# Designing an antibody Fv against mouse Rbm12b1

The target is mouse RNA-binding protein 12B-A (Rbm12b1).

Target sequence: FYVHLKNLSLNTNKRDLRNLFRDTDLTNDQIKFVYKDERRTRYAFVMFKNQKDYNTALGLHKTVLQYRPVLIDPVSR

Starting Fv, with VH and VL each numbered sequentially: VH: QVQLVQSGAEVKKPGASVKVSCKGSGYTFTDYYMHWVRQAPGQRLEWIGEINPYSGDTKYNQKFKGRVTLTVDISASTAYMELSSLRSEDTAVYYCARDEGYYDAFDIWGQGTLVTVSS VL: DVVMTQSPLSLPVTPGEPASISCRSSQSLVYSEGYTYLSWYLQKPGQSPQLLIYKVSNRDSGVPDRFSGSGSGTDFTLKISRVEAEDVGVYYCMQGTHWPYTFGQGTKVEIK

Modelled complex:
Amino acid sequence: FYVHLKNLSLNTNKRDLRNLFRDTDLTNDQIKFVYKDERRTRYAFVMFKNQKDYNTALGLHKTVLQYRPVLIDPVSR
Amino acid sequence: QVQLVQSGAEVKKPGASVKVSCKGSGYTFTDYYMHWVRQAPGQRLEWIGEINPYSGDTKYNQKFKGRVTLTVDISASTAYMELSSLRSEDTAVYYCARDEGYYDAFDIWGQGTLVTVSS
Amino acid sequence: DVVMTQSPLSLPVTPGEPASISCRSSQSLVYSEGYTYLSWYLQKPGQSPQLLIYKVSNRDSGVPDRFSGSGSGTDFTLKISRVEAEDVGVYYCMQGTHWPYTFGQGTKVEIK
């Protein structure tokens, strides 16, 4: 169960994402920041181990994190 | 209101250095890549490099062969571009530009700083 | 470096008429995640460049809807449906897919 996070602050770290998703069972190995040619982007992928946590995460779409609304889209794969 | 305000025009001799400042206001300075772009008279725009103001990480156009240094002063919300070993072909208007980062496009530009290199 | 080629380089227009500007890249501008980092800028006389279009077809905030972008791969177009006097200046395409970022030569749009 994967979600695509968009519009992240360049300052966002894995602890910030664990706090955003605090109602889920999320660990650092489930979080992958996206890089373009070794530069940090505003994208990440997060894997959830079950449907409940996945649905909880999707419900946080547009929640403000570090002054930016985080876009959270489902990923089929 | 988001603004980038640059330092004033410079006149330099060949072999000198120039340091151009770019002060950002109205936004979180450390959350946006800052780019530098120049435009020589009658020429196209040319990308010089970028800096992440949060980490200090830089990436440079190889054309400048280590002659350029990008820095920031976070407490002053100010980016700097220093270009050394100036040549007459470095005569140009130098712009700072904010990268929104989500679009990889330059959504806010400074007013430009004319640097004239003449003997 | 990726070469960006604009056509035409000079475009005299009558107010109220449409305008179309072509931009071609020497390499595909599609990045590995599927996005195409092609943007358009207008530099009005005596001013800094201003963003019009990002990611091929998305207008920046506050840009009038008479501006539209299209294209894919290596071939891109900016259209102005009805040119206004305030639209005069030099239009540039830029690619942000490959390092270093590169711009087209510019297309000077002027009232004839």

All structures and binding changes here are computed predictions, not laboratory measurements.

## Design 1: VH E100->D

VH E100, in CDR-H3, forms a salt bridge with target R68 and hydrogen-bonds through its backbone to target R42. Which way, if any, would shortening it to aspartate move binding?

Predicted binding stays put, so the starting design remains the parent, the best so far. Aspartate keeps both contacts, suggesting that either acid can reach.

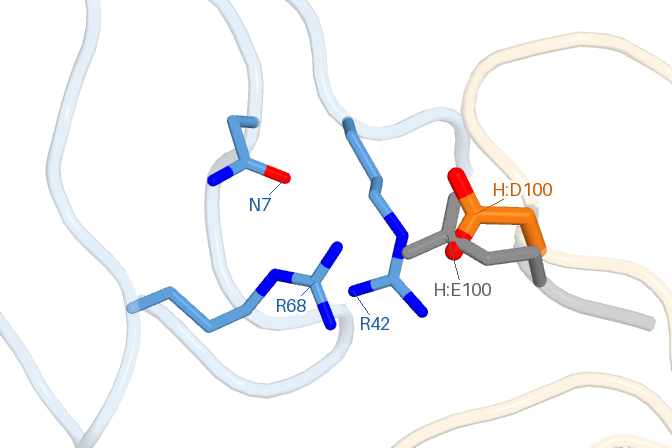
VH E100->D, with the old side chain gray, the new one orange, and target N7, R42 and R68 blue. These views use one predicted model apiece and draw its polar contacts as dashes; the discussion ignores those that don't recur across predictions.

## Design 2: VL S39->Y

VL S39, in CDR-L1, has no consistent contact with the target. Does tyrosine here strengthen the hold?

No, predicted binding weakens, and the parent stays. The complex cannot be modelled reliably, so no contacts explain the loss, though a large ring might crowd the antibody's own loops.

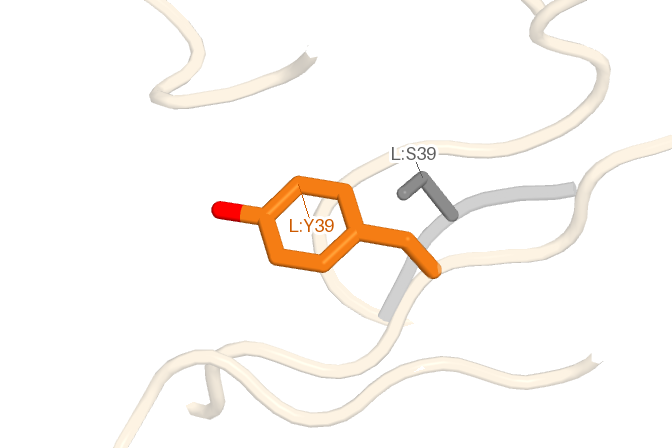
VL S39->Y, with no target residue near enough to draw.

## Design 3: VH D104->W

VH D104, in CDR-H3, forms salt bridges with target K36 and R39. Would you keep a tryptophan variant or drop it?

Drop it; computed binding suffers, and no dependable binding geometry emerges. A bulky, neutral ring is probably a poor replacement for an acid between positive charges.

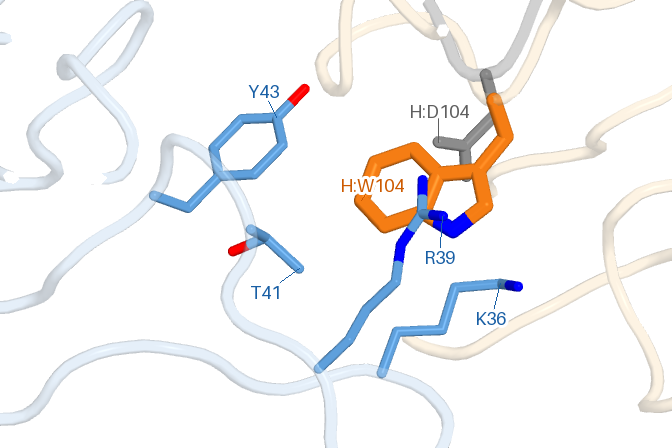
VH D104->W beside target K36, R39, T41 and Y43.

## Design 4: VH E100->Y

VH E100 still pairs with target R68 and bonds through its backbone to target R42. Where would tyrosine take binding?

Slightly upward in the prediction, making this the parent. Tyrosine keeps the backbone bond and trades the salt bridge for a hydrogen bond to target R68, so a negative charge seems optional here.

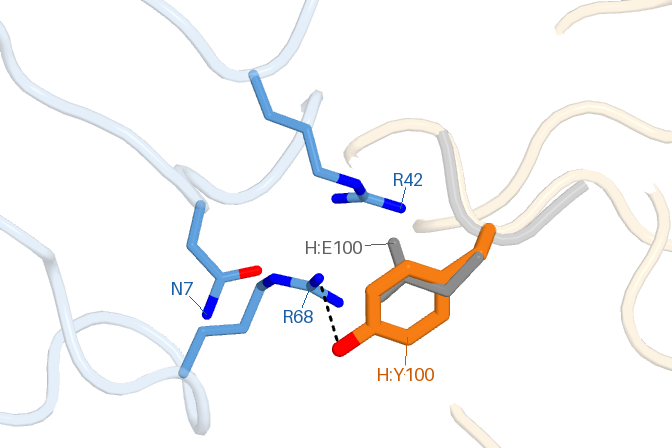
VH E100->Y beside target N7, R42 and R68.

## Design 5: VH Y100->E and Y103->S

VH Y100 hydrogen-bonds to target R42 and R68, while VH Y103, in the same loop, has no regular partner. Does restoring glutamate while shrinking VH Y103 to serine tighten the grip?

No, modelled binding stays roughly level, and the parent is retained. The salt bridge to target R68 returns and VH S103 hydrogen-bonds to target K36. Target R39 loses VH D99 but gains VH D57 and T58, so the changes may offset one another.

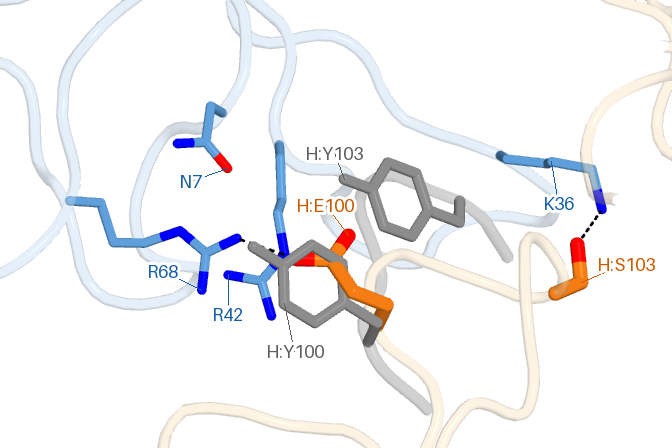
VH Y100->E and Y103->S beside target N7, K36, R42 and R68.

## Design 6: VH Y54->S, D57->Y, Y100->E; VL E33->Y, Y35->N

VH Y54, in CDR-H2, rests against target N11, VH Y100 bonds to target R42 and R68, and VL Y35, in CDR-L1, lies against target Y43. VH D57 and VL E33 have no lasting contacts. Is this set of substitutions worth keeping?

Yes; predicted binding improves, and it becomes the parent. VH Y57 now lies along target E38 and R39, VL Y33 meets target F45, and VH E100 regains its salt bridge. VH S54 only grazes the target, and VL N35 disengages. The new aromatic contacts may outweigh the old, but no substitution can be credited alone.

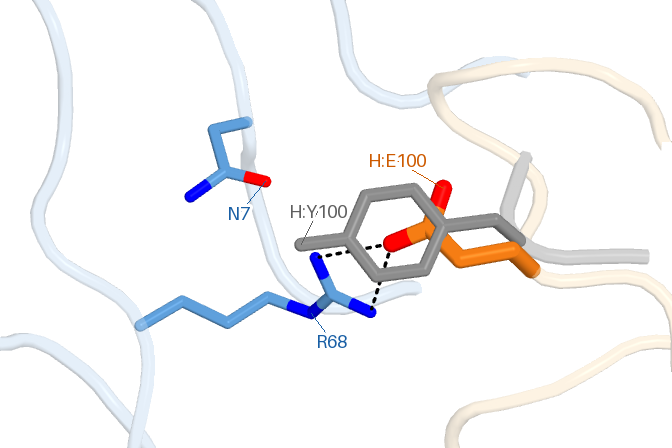
VH Y100->E beside target N7 and R68.

## Design 7: VL G34->D, S39->N, K55->G, D60->F, W99->Y

VL W99, in CDR-L3, hydrogen-bonds to target D37 and leans on target R39. The other four, in CDR-L1 and CDR-L2, have no stable target contact in the parent. In what direction would these substitutions move binding?

Upward, by prediction, and all five carry forward. VL Y99 sits against target D37, the others remain unengaged, and VH E100 loses its salt bridge. The contacts do not explain the gain.

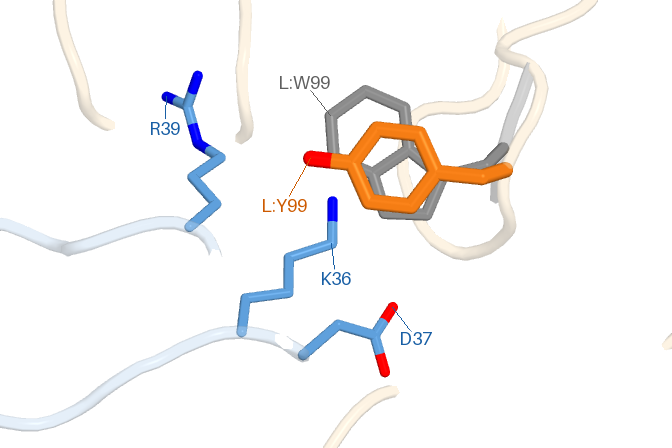
VL W99->Y beside target K36, D37 and R39.

## Design 8: VH Y33->S and N52->L

VH Y33, in CDR-H1, presses against target L10 and R39 and hydrogen-bonds to the backbone of target R40. VH N52, in CDR-H2, just brushes target L10. Do serine and leucine strengthen binding?

No, predicted binding becomes far weaker, and the parent stands. The modelled arrangement is too uncertain to read. Losing tyrosine's ring and the reach of its hydroxyl is a plausible cause, although leucine may contribute.

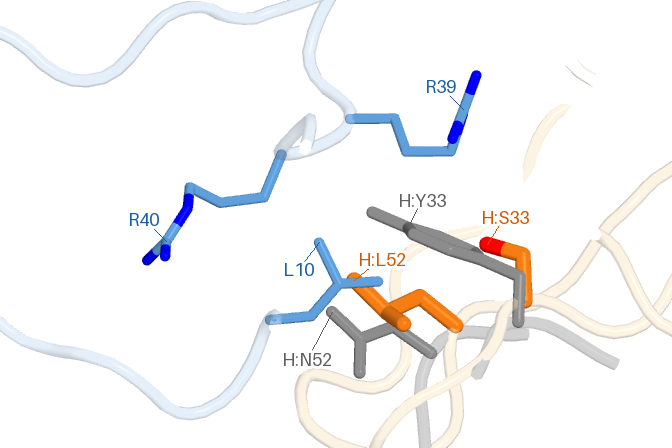
VH Y33->S and N52->L beside target L10, R39 and R40.

## Design 9: VH K59->R and VL Y33->D

VH K59, in CDR-H2, has no persistent partner, and VL Y33 now only skims target F45. Would you keep arginine and aspartate in their places?

Keep them; computed binding improves, giving a new parent. VH R59 forms a salt bridge with target D37, while VL D33 makes no regular contact. The charge pair may help, but its effect is not isolated.

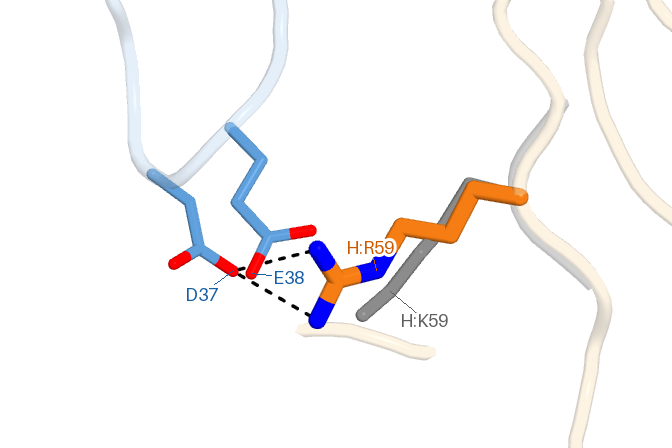
VH K59->R beside target D37 and E38.

## Design 10: VH N52->W and VL Y101->W

VH N52 lightly touches target L10, and VL Y101, in CDR-L3, just reaches target K36 and R39. Which way would two tryptophans shift binding?

Downward in the prediction, so neither is kept. Yet VH W52 lies against target L10, N11 and R40, VL W101 meets target R39, and new hydrogen bonds reach target N11. These contacts leave the loss unexplained; the added bulk may bring strain.

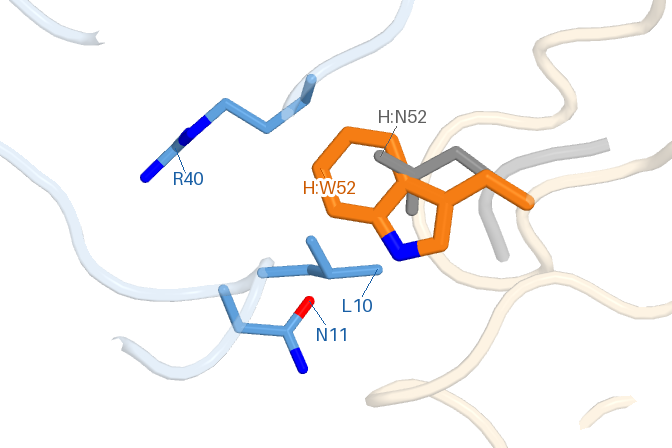
VH N52->W beside target L10, N11 and R40.

## Design 11: VH Y57->W, R59->Y; VL H98->R

VH Y57 covers target E38 and R39, VH R59 pairs with target D37, and VL H98, in CDR-L3, has no settled contact. Do tryptophan, tyrosine and arginine improve the hold?

No, predicted binding is about the same, and the parent stays. VH W57 covers the same residues, VH Y59 gives up the salt bridge, and VL R98 finds no partner. Gains elsewhere, including a hydrogen bond from VH H35 to target R39, may compensate.

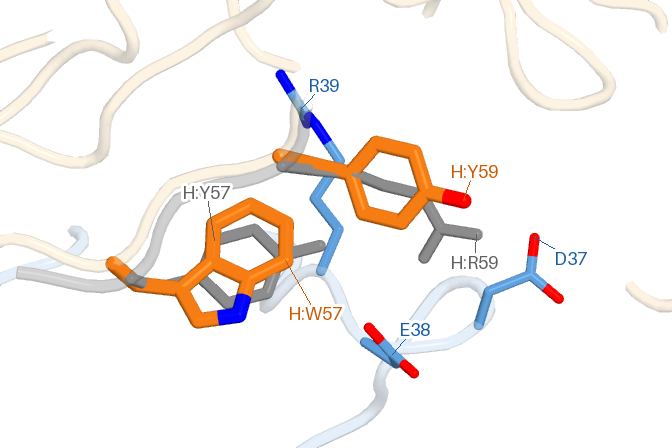
VH Y57->W and R59->Y beside target D37, E38 and R39.

## Design 12: VH R59->K and VL H98->R

The parent still has VH R59 paired with target D37 and VL H98 unengaged. Would you keep or drop a variant with lysine and arginine there?

Keep it; modelled binding improves, and it becomes the parent. VH K59 merely brushes target E38 and VL R98 has no firm contact, but VL Y31 gains a hydrogen bond to target D37. The benefit may be indirect, and the VH R59 salt bridge appears dispensable.

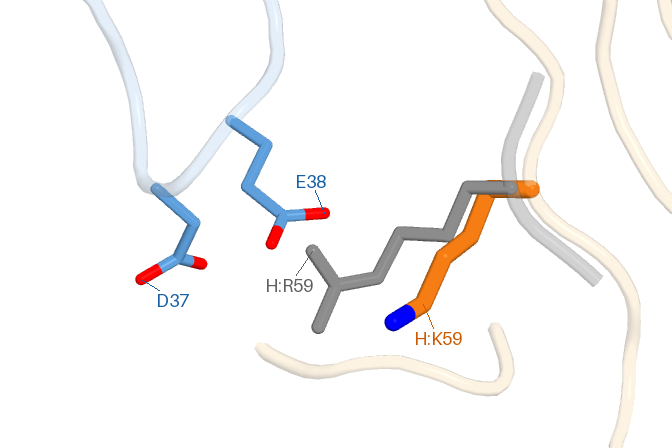
VH R59->K beside target D37 and E38.

## Design 13: VH T28->R and E100->Q

VH T28, in CDR-H1, grazes target N11 and Y67, and VH E100 retains its backbone bond to target R42. Where would arginine and glutamine move binding?

Downward, as computed, leaving the parent in place. VH R28 reaches target Y67 and the backbone of target Q66, VH Q100 keeps the backbone bond, and VL D34 pairs with target R77. However, hydrogen bonds from VH Y32 to target R68 and from VL Y31 to target D37 disappear, which may cost more.

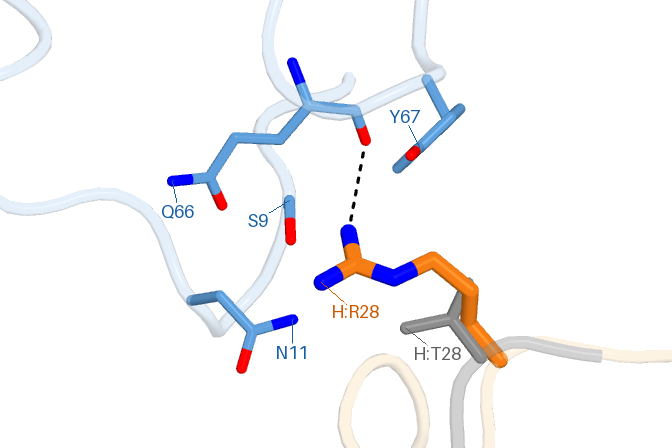
VH T28->R beside target S9, N11, Q66 and Y67.

## Design 14: VH Y57->W and VL Y37->W

VH Y57 lies along target E38 and R39, and VL Y37, in CDR-L1, rests against target K36. Does enlarging both to tryptophan strengthen binding?

No, predicted binding falls sharply, and the pair is dropped. Both rings keep their partners, but amid other shifts VH Y102 loses target N7 and R42, and VL Y31 switches its hydrogen bond from the backbone of target D37 to that of target Y35. VH W57 is tolerated in design 11, so suspicion falls on VL W37, though it is never tested alone.

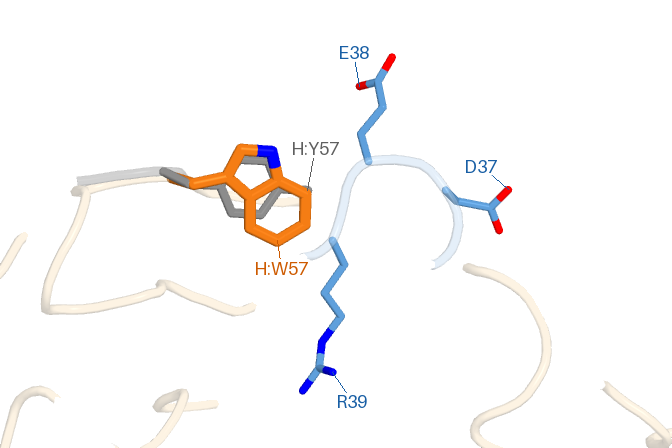
VH Y57->W beside target D37, E38 and R39.

## What the target wants

Design 12 is the best overall, predicted to bind far better than the start, with moderate confidence in its interface. It carries VH Y54->S and D57->Y, plus VL E33->D, G34->D, Y35->N, S39->N, K55->G, D60->F, H98->R and W99->Y.

Final sequence: VH: QVQLVQSGAEVKKPGASVKVSCKGSGYTFTDYYMHWVRQAPGQRLEWIGEINPSSGYTKYNQKFKGRVTLTVDISASTAYMELSSLRSEDTAVYYCARDEGYYDAFDIWGQGTLVTVSS VL: DVVMTQSPLSLPVTPGEPASISCRSSQSLVYSDDNTYLNWYLQKPGQSPQLLIYGVSNRFSGVPDRFSGSGSGTDFTLKISRVEAEDVGVYYCMQGTRYPYTFGQGTKVEIK

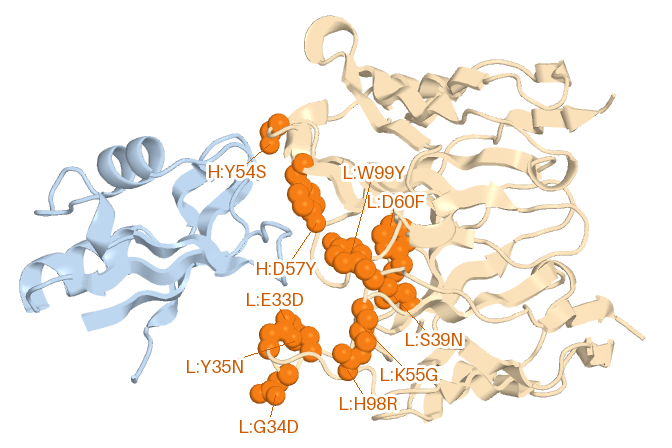
The final complex, with the target pale blue, the binder pale orange and side chains that differ from the start as orange spheres.

The predictions favor acids facing the target's basic residues: VH D31 for target R42 and R68, VH E50 and D99 for target R39, and VH D104 for target K36 and R39.

Around these charges they favor tyrosines, which offer both a flat surface and a hydroxyl. VH Y33 and Y57 contact target R39, VH Y32 bonds to target R68, VH Y102 meets target N7, R42 and Y43, and VL Y31 and Y37 lie against target K36. VH position 100 bonds through its backbone and accepts glutamate, aspartate or tyrosine.

The predictions disfavor tryptophan at VH 104 and tyrosine at VL 39. With less certainty, because the substitutions come in pairs, they also disfavor shrinking VH Y33, combining VH R28 with Q100, and adding hydrophobic bulk at VH 52, VL 37 or VL 101, even where it creates new contacts.